Interviewer: The target is an HTH luxR-type domain-containing protein from Serratia: MINQKRYRVAVVSPCRFFQAGIWALLNTHSLLRVWHCQKAAEAQWYLDAQPVDVLVMSLHVGQQADLLLALRFIQQVRISFPGVALMVILDDPIPYLVTRLRRLGVRHIVDLGQPLVMWHAQLRQILLGEDSRAGCTLPGCDEETLSMGERQVVEYLIQGMTPAEIAALTRRSIKTISTQKGIAMHKLGIRHYAQLIAIQSVFTDSWLPHDGVQMVGELTPSLWYYC

The starting binder is this nanobody: QVQLVESGGGLVQAGGTLKLSCAASGSLSDDYYMAWYRQAPGKQRELVASILDSGKTKYADSVKGRFTISKDNAENTLYLRMNSLKPEDTAVYYCKASVFTAAIVGTYWGQGTQVTVSS

Designer: Every structure and effect described here comes from a computed prediction of the interface, not from measurement.

Interviewer: The first step puts glutamine in place of Asp30 in the binder's CDR1, numbering sequentially along each chain. Asp30 makes a backbone hydrogen bond to target Lys39. What happens?

Designer: Predicted binding is about the same, so the starting design remains the template, the best design so far and the basis for further edits. Gln30 keeps the bond, presumably because it runs through the backbone.

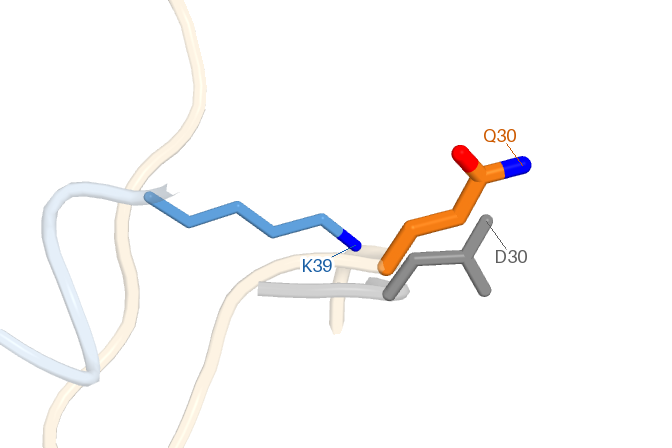
Glutamine in place of Asp30 beside target Lys39, with the old side chain gray, the new one orange and the target blue. The close-ups each come from a single predicted structure, whose polar contacts are dashed; a bond that most other predictions lack is treated as absent in the text.

Interviewer: Next come phenylalanine in place of Asp31 and, in CDR3, threonine in place of Gly106. Asp31 rests against target Lys39 and Ala41 and hydrogen-bonds to the backbone of Ala40 and Ala41. Gly106 grazes target Gln76.

Designer: This is a much poorer predicted binder, with no reliable placement on the target. A ring may not fit where aspartate approaches the target's backbone, but either edit could be responsible.

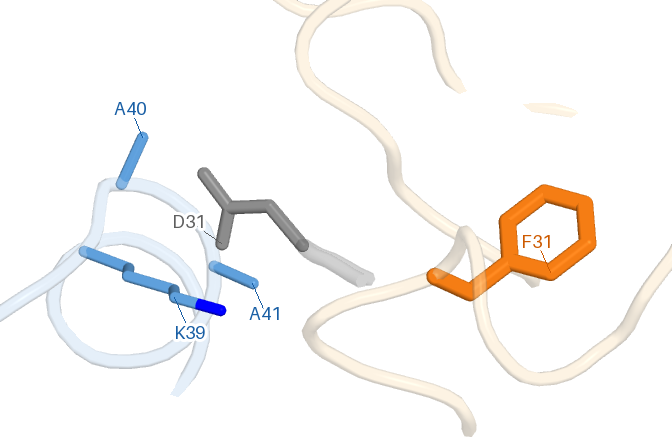
Phenylalanine in place of Asp31, overlaid on the template's pose with target Lys39, Ala40 and Ala41.

Interviewer: What about tryptophan in place of Asp31 with glutamine in place of Asp30, where both old residues contact target Lys39?

Designer: The modelled interaction gets far weaker, and the binder's position is uncertain. Gln30 alone makes little difference, which points to Trp31, probably too bulky for this spot.

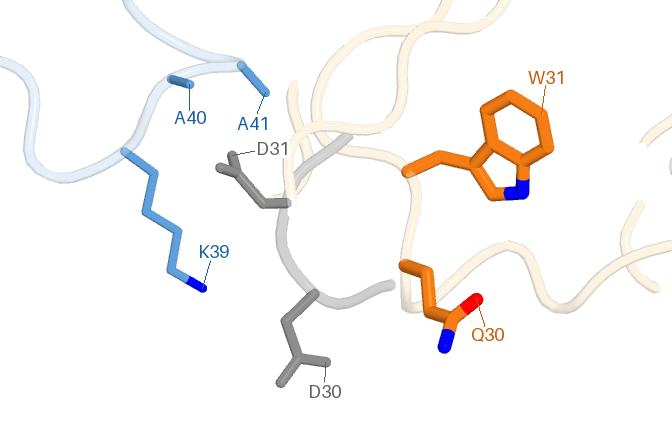
Tryptophan in place of Asp31 and glutamine in place of Asp30, overlaid on the template's pose with target Lys39, Ala40 and Ala41.

Interviewer: Still in CDR1, take leucine in place of Tyr33. The tyrosine lies against target Gln44, Trp45 and Asp48, and hydrogen-bonds to Asp48.

Designer: That gives a better predicted binder, which becomes the template. Leu33 gives up target Asp48, keeps Gln44 and Trp45, and adds Ala41. In the binder's CDR2, Leu52 now reaches target Ala41, Lys58 meets target Tyr46, and Asp53 forms a salt bridge with target Lys39. The smaller hydrophobic side chain may let both loops settle against the helix while still covering it.

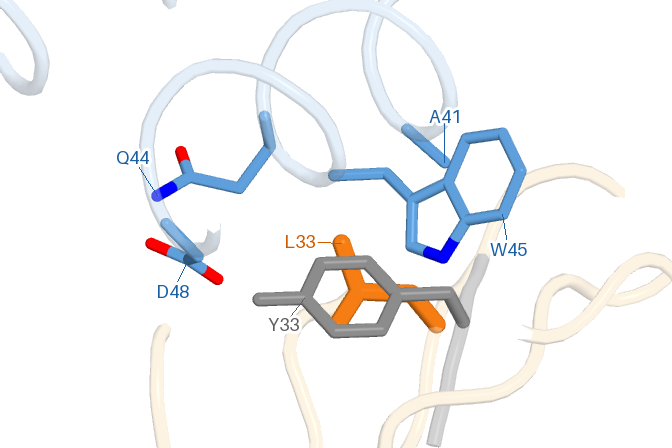
Leucine in place of Tyr33, with target Ala41, Gln44, Trp45 and Asp48.

Interviewer: Then valine in place of Leu33, with threonine in place of Leu52? Both leucines touch target Ala41 and Trp45, with Leu33 also on Gln44 and Leu52 on Glu42.

Designer: The modelled interaction becomes much weaker. Val33 keeps the same partners, but Thr52 holds only Trp45. Binder Ser98 gains target Gln44, while Asp31 loses its bond to target Ala40. Reduced hydrophobic coverage at position 52 is a plausible cause, though the edits are not separated.

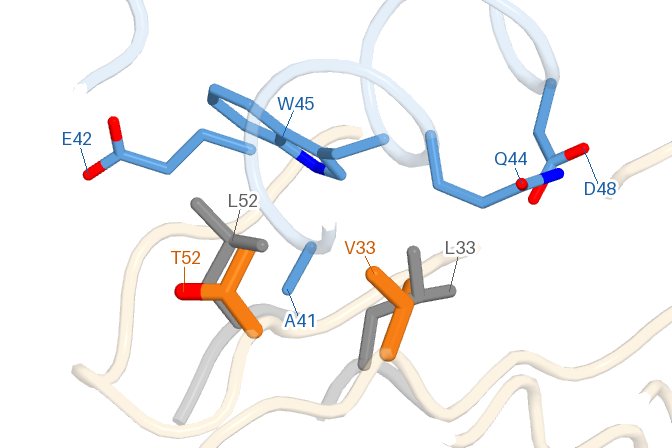
Valine in place of Leu33 and threonine in place of Leu52, with target Ala41, Glu42, Gln44, Trp45 and Asp48.

Interviewer: This step has serine in place of Thr57 in CDR2 and isoleucine in place of Phe100 in CDR3. Thr57 skims target Trp45, while Phe100 sits against target Ala40, Ala41, Gln44 and Phe73.

Designer: It is a far poorer predicted binder. Ser57 still skims Trp45, Ile100 trades target Gln44 for Leu69, and binder Asp30 loses its backbone bond. A broad aromatic ring may fill this site better than a branched chain, although Ser57 could contribute.

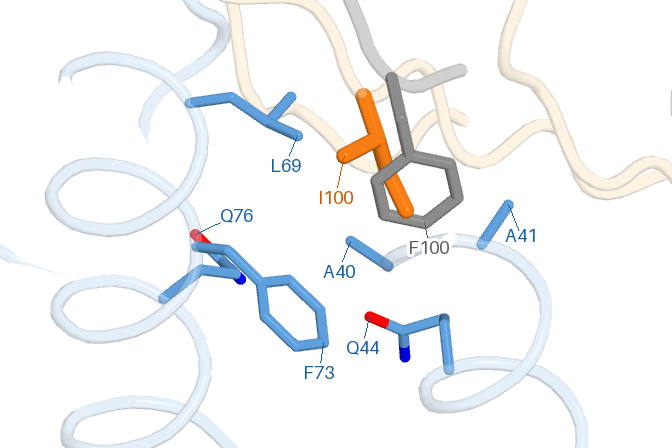
Isoleucine in place of Phe100, with target Ala40, Ala41, Gln44, Leu69, Phe73 and Gln76.

Interviewer: How about phenylalanine in place of Ile51 and arginine in place of Leu52? Ile51 hardly reaches target Trp45, whereas Leu52 covers it along with Ala41 and Glu42.

Designer: Together they make the modelled interaction much weaker. Phe51 has no consistent contact, and Arg52 loses Ala41. Also gone are binder Lys56's salt bridge to target Glu42, Lys58's contact with target Tyr46 and Asp31's bond to target Ala40. Arginine may compete with Lys56, or phenylalanine may distort the loop.

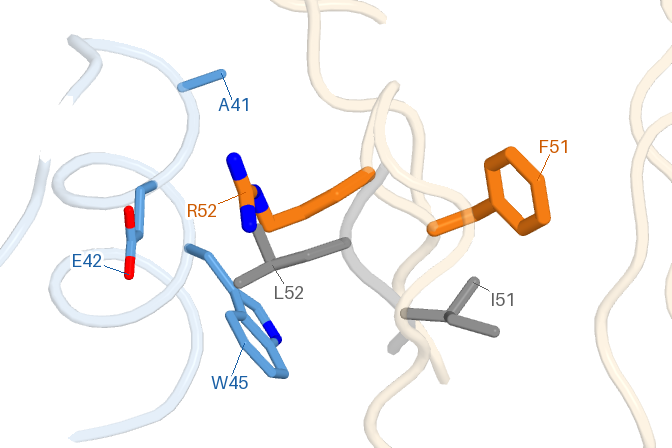
Arginine in place of Leu52 and phenylalanine in place of Ile51, with target Ala41, Glu42 and Trp45.

Interviewer: Now methionine in place of Asp31, which bonds to the target's backbone, and phenylalanine in place of Ser50, a CDR2 residue hydrogen-bonded to target Trp45.

Designer: The result is a much poorer predicted binder with no dependable pose. Both edits replace small polar groups with larger nonpolar ones, so crowding or lost hydrogen bonding at either site could explain it.

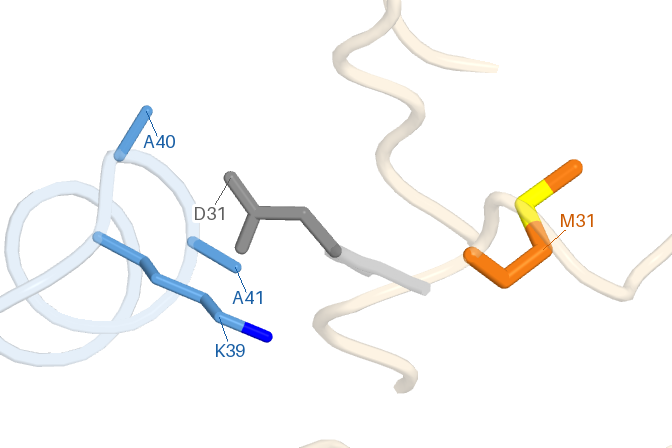
Methionine in place of Asp31, overlaid on the template's pose with target Lys39, Ala40 and Ala41.

Interviewer: And at those same hydrogen-bonding positions, tyrosine in place of Asp31 and arginine in place of Ser50?

Designer: Again the modelled interaction is far weaker, and no clear arrangement emerges. Both newcomers can form hydrogen bonds, which suggests size is the trouble at one or both sites.

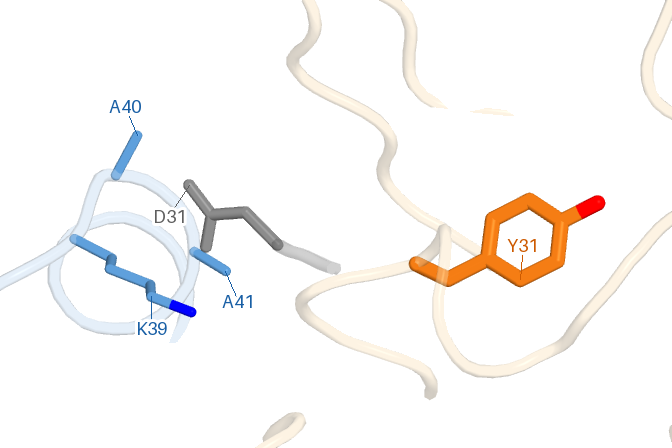
Tyrosine in place of Asp31, overlaid on the template's pose with target Lys39, Ala40 and Ala41.

Interviewer: What does leucine in place of Asp30 do, given that backbone bond to target Lys39?

Designer: Predicted binding hardly changes, and the template stays. Leu30 has no lasting contact, binder Asp31 loses both bonds to the target's backbone, and Asp53 loses its salt bridge, while Ala102 gains target Ala65. Those polar contacts therefore seem less essential than they look.

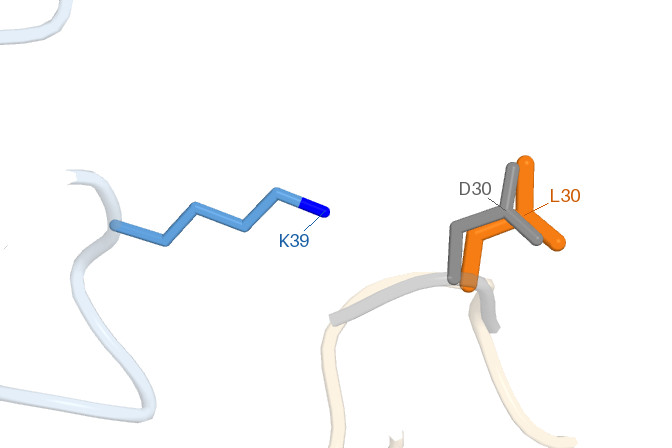
Leucine in place of Asp30, with target Lys39.

Interviewer: And arginine in place of Asp30, beside the same lysine?

Designer: It comes out about level as a predicted binder and is not kept. Arg30 only brushes Lys39, and binder Asp31 loses its bond to target Ala40. Even reversed charge is tolerated, so this side chain probably contributes little.

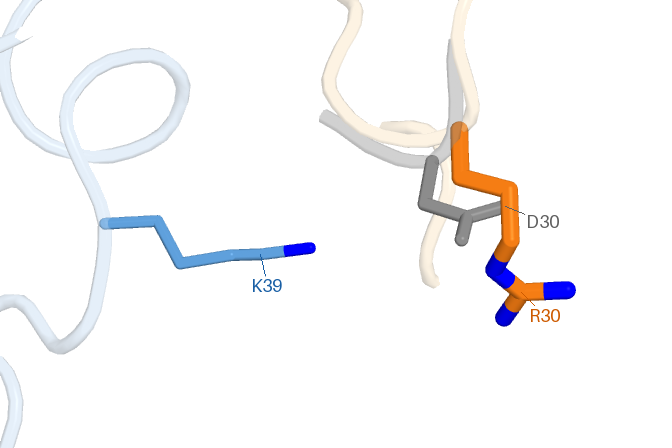
Arginine in place of Asp30, with target Lys39.

Interviewer: In CDR3, consider glycine in place of Val105, which leans on target Arg72 and Gln76.

Designer: The modelled interaction gets much weaker. Gly105 makes no stable contact, and binder Asp31 loses its bond to target Ala40. Valine likely covers the nonpolar stretches of those long target side chains, and glycine may also loosen the loop.

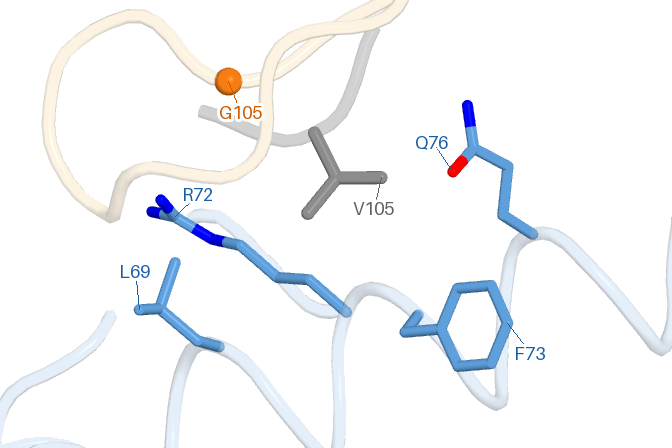
Glycine in place of Val105, with target Leu69, Arg72, Phe73 and Gln76.

Interviewer: Next are serine in place of Thr101 and alanine in place of Gly106. The old residues lightly touch target Leu69 and Gln76, respectively.

Designer: The modelled interaction gets stronger, and both edits join Leu33 in the template. Ser101 grazes target Leu69 and Arg72, while Ala106 has no regular partner. Binder Ala102 gains target Ala65, and Asp30 and Asp53 lose their links to target Lys39. These contacts do not clearly explain the gain; either edit might favor a more suitable loop shape.

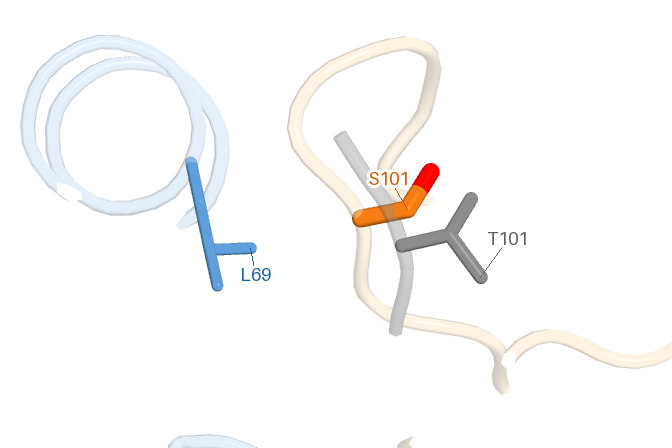
Serine in place of Thr101, with target Leu69.

Interviewer: What follows from leucine in place of Ser101, on the fringe of target Leu69 and Arg72?

Designer: That is a poorer predicted binder. Leu101 finds no steady partner. Binder Ala103 gains target Leu68 and Asp30 regains its bond, but Asp31 and Leu33 lose their packing against target Ala41, and Asp31 its bond to Ala40. The larger side chain may shift how the binder sits.

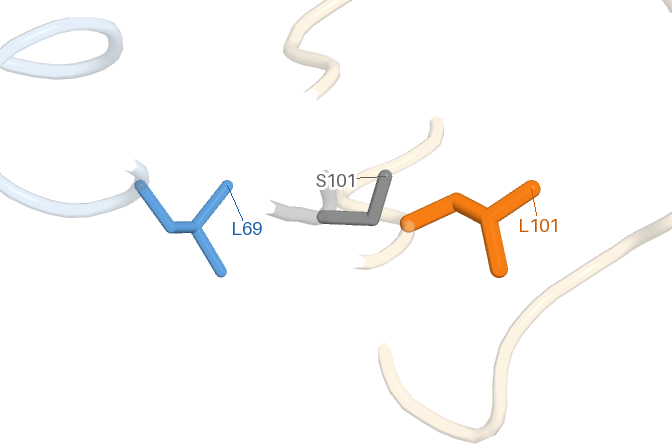
Leucine in place of Ser101, with target Leu69.

Interviewer: How about isoleucine in place of Leu52 and valine in place of Phe100? Leu52 rests on target Ala41, Glu42 and Trp45, and Phe100 on target Ala40, Ala41, Gln44 and Phe73.

Designer: The pair makes a far poorer predicted binder, whose position is too uncertain to read contacts from. Both replacements are hydrophobic but branch close to the backbone, and valine is much smaller than phenylalanine, so shape or size probably matters at one or both sites.

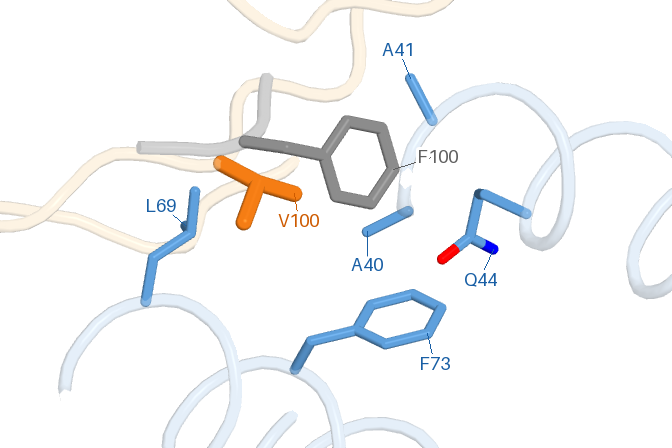
Valine in place of Phe100, overlaid on the template's pose with target Ala40, Ala41, Gln44, Leu69 and Phe73.

Interviewer: Take alanine in place of Leu33 and phenylalanine in place of Thr57. Leu33 contacts target Ala41, Gln44 and Trp45, while Thr57 just reaches Trp45.

Designer: The modelled interaction gets weaker. Ala33 only brushes Ala41, and Phe57 remains marginal at Trp45. Binder Lys58 loses target Ala49, although Asp30 and Asp53 reconnect with target Lys39. Alanine is probably too short to cover the helix, but Phe57 may share the blame.

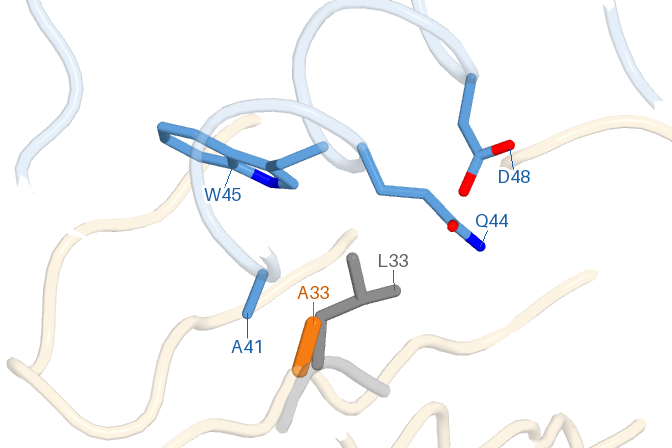
Alanine in place of Leu33, with target Ala41, Gln44, Trp45 and Asp48.

Interviewer: Which design comes out best overall?

Designer: The template with leucine in place of Tyr33, serine in place of Thr101 and alanine in place of Gly106 is a far better predicted binder than the start. Its sequence is: QVQLVESGGGLVQAGGTLKLSCAASGSLSDDYLMAWYRQAPGKQRELVASILDSGKTKYADSVKGRFTISKDNAENTLYLRMNSLKPEDTAVYYCKASVFSAAIVATYWGQGTQVTVSS

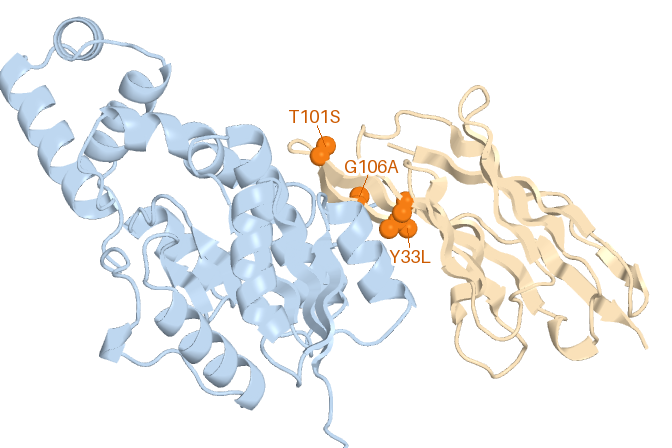
The whole final complex, with the target pale blue, the binder pale orange and the changed side chains, Leu33, Ser101 and Ala106, as orange spheres.

Interviewer: So what does this target want from a binder?

Designer: The predictions favor well-fitted hydrophobic side chains against its helices: leucines at binder positions 33 and 52 over target Ala41 and Trp45, an aromatic ring at 100 against target Ala40 and Phe73, and valine at 105 along target Arg72 and Gln76. Around them, binder Asp31 and Ser50 supply compact hydrogen-bonding groups, while Lys56 and Lys96 pair with target Glu42 and Asp48. Small residues at 101 and 106 do well together, and position 30 is tolerant.

The predictions argue against bulk at 31, leucine at 101 and glycine at 105. Enlarging Ser50, shrinking Leu33 and replacing Leu52 or Phe100 also look unfavorable, though that evidence comes only from paired edits.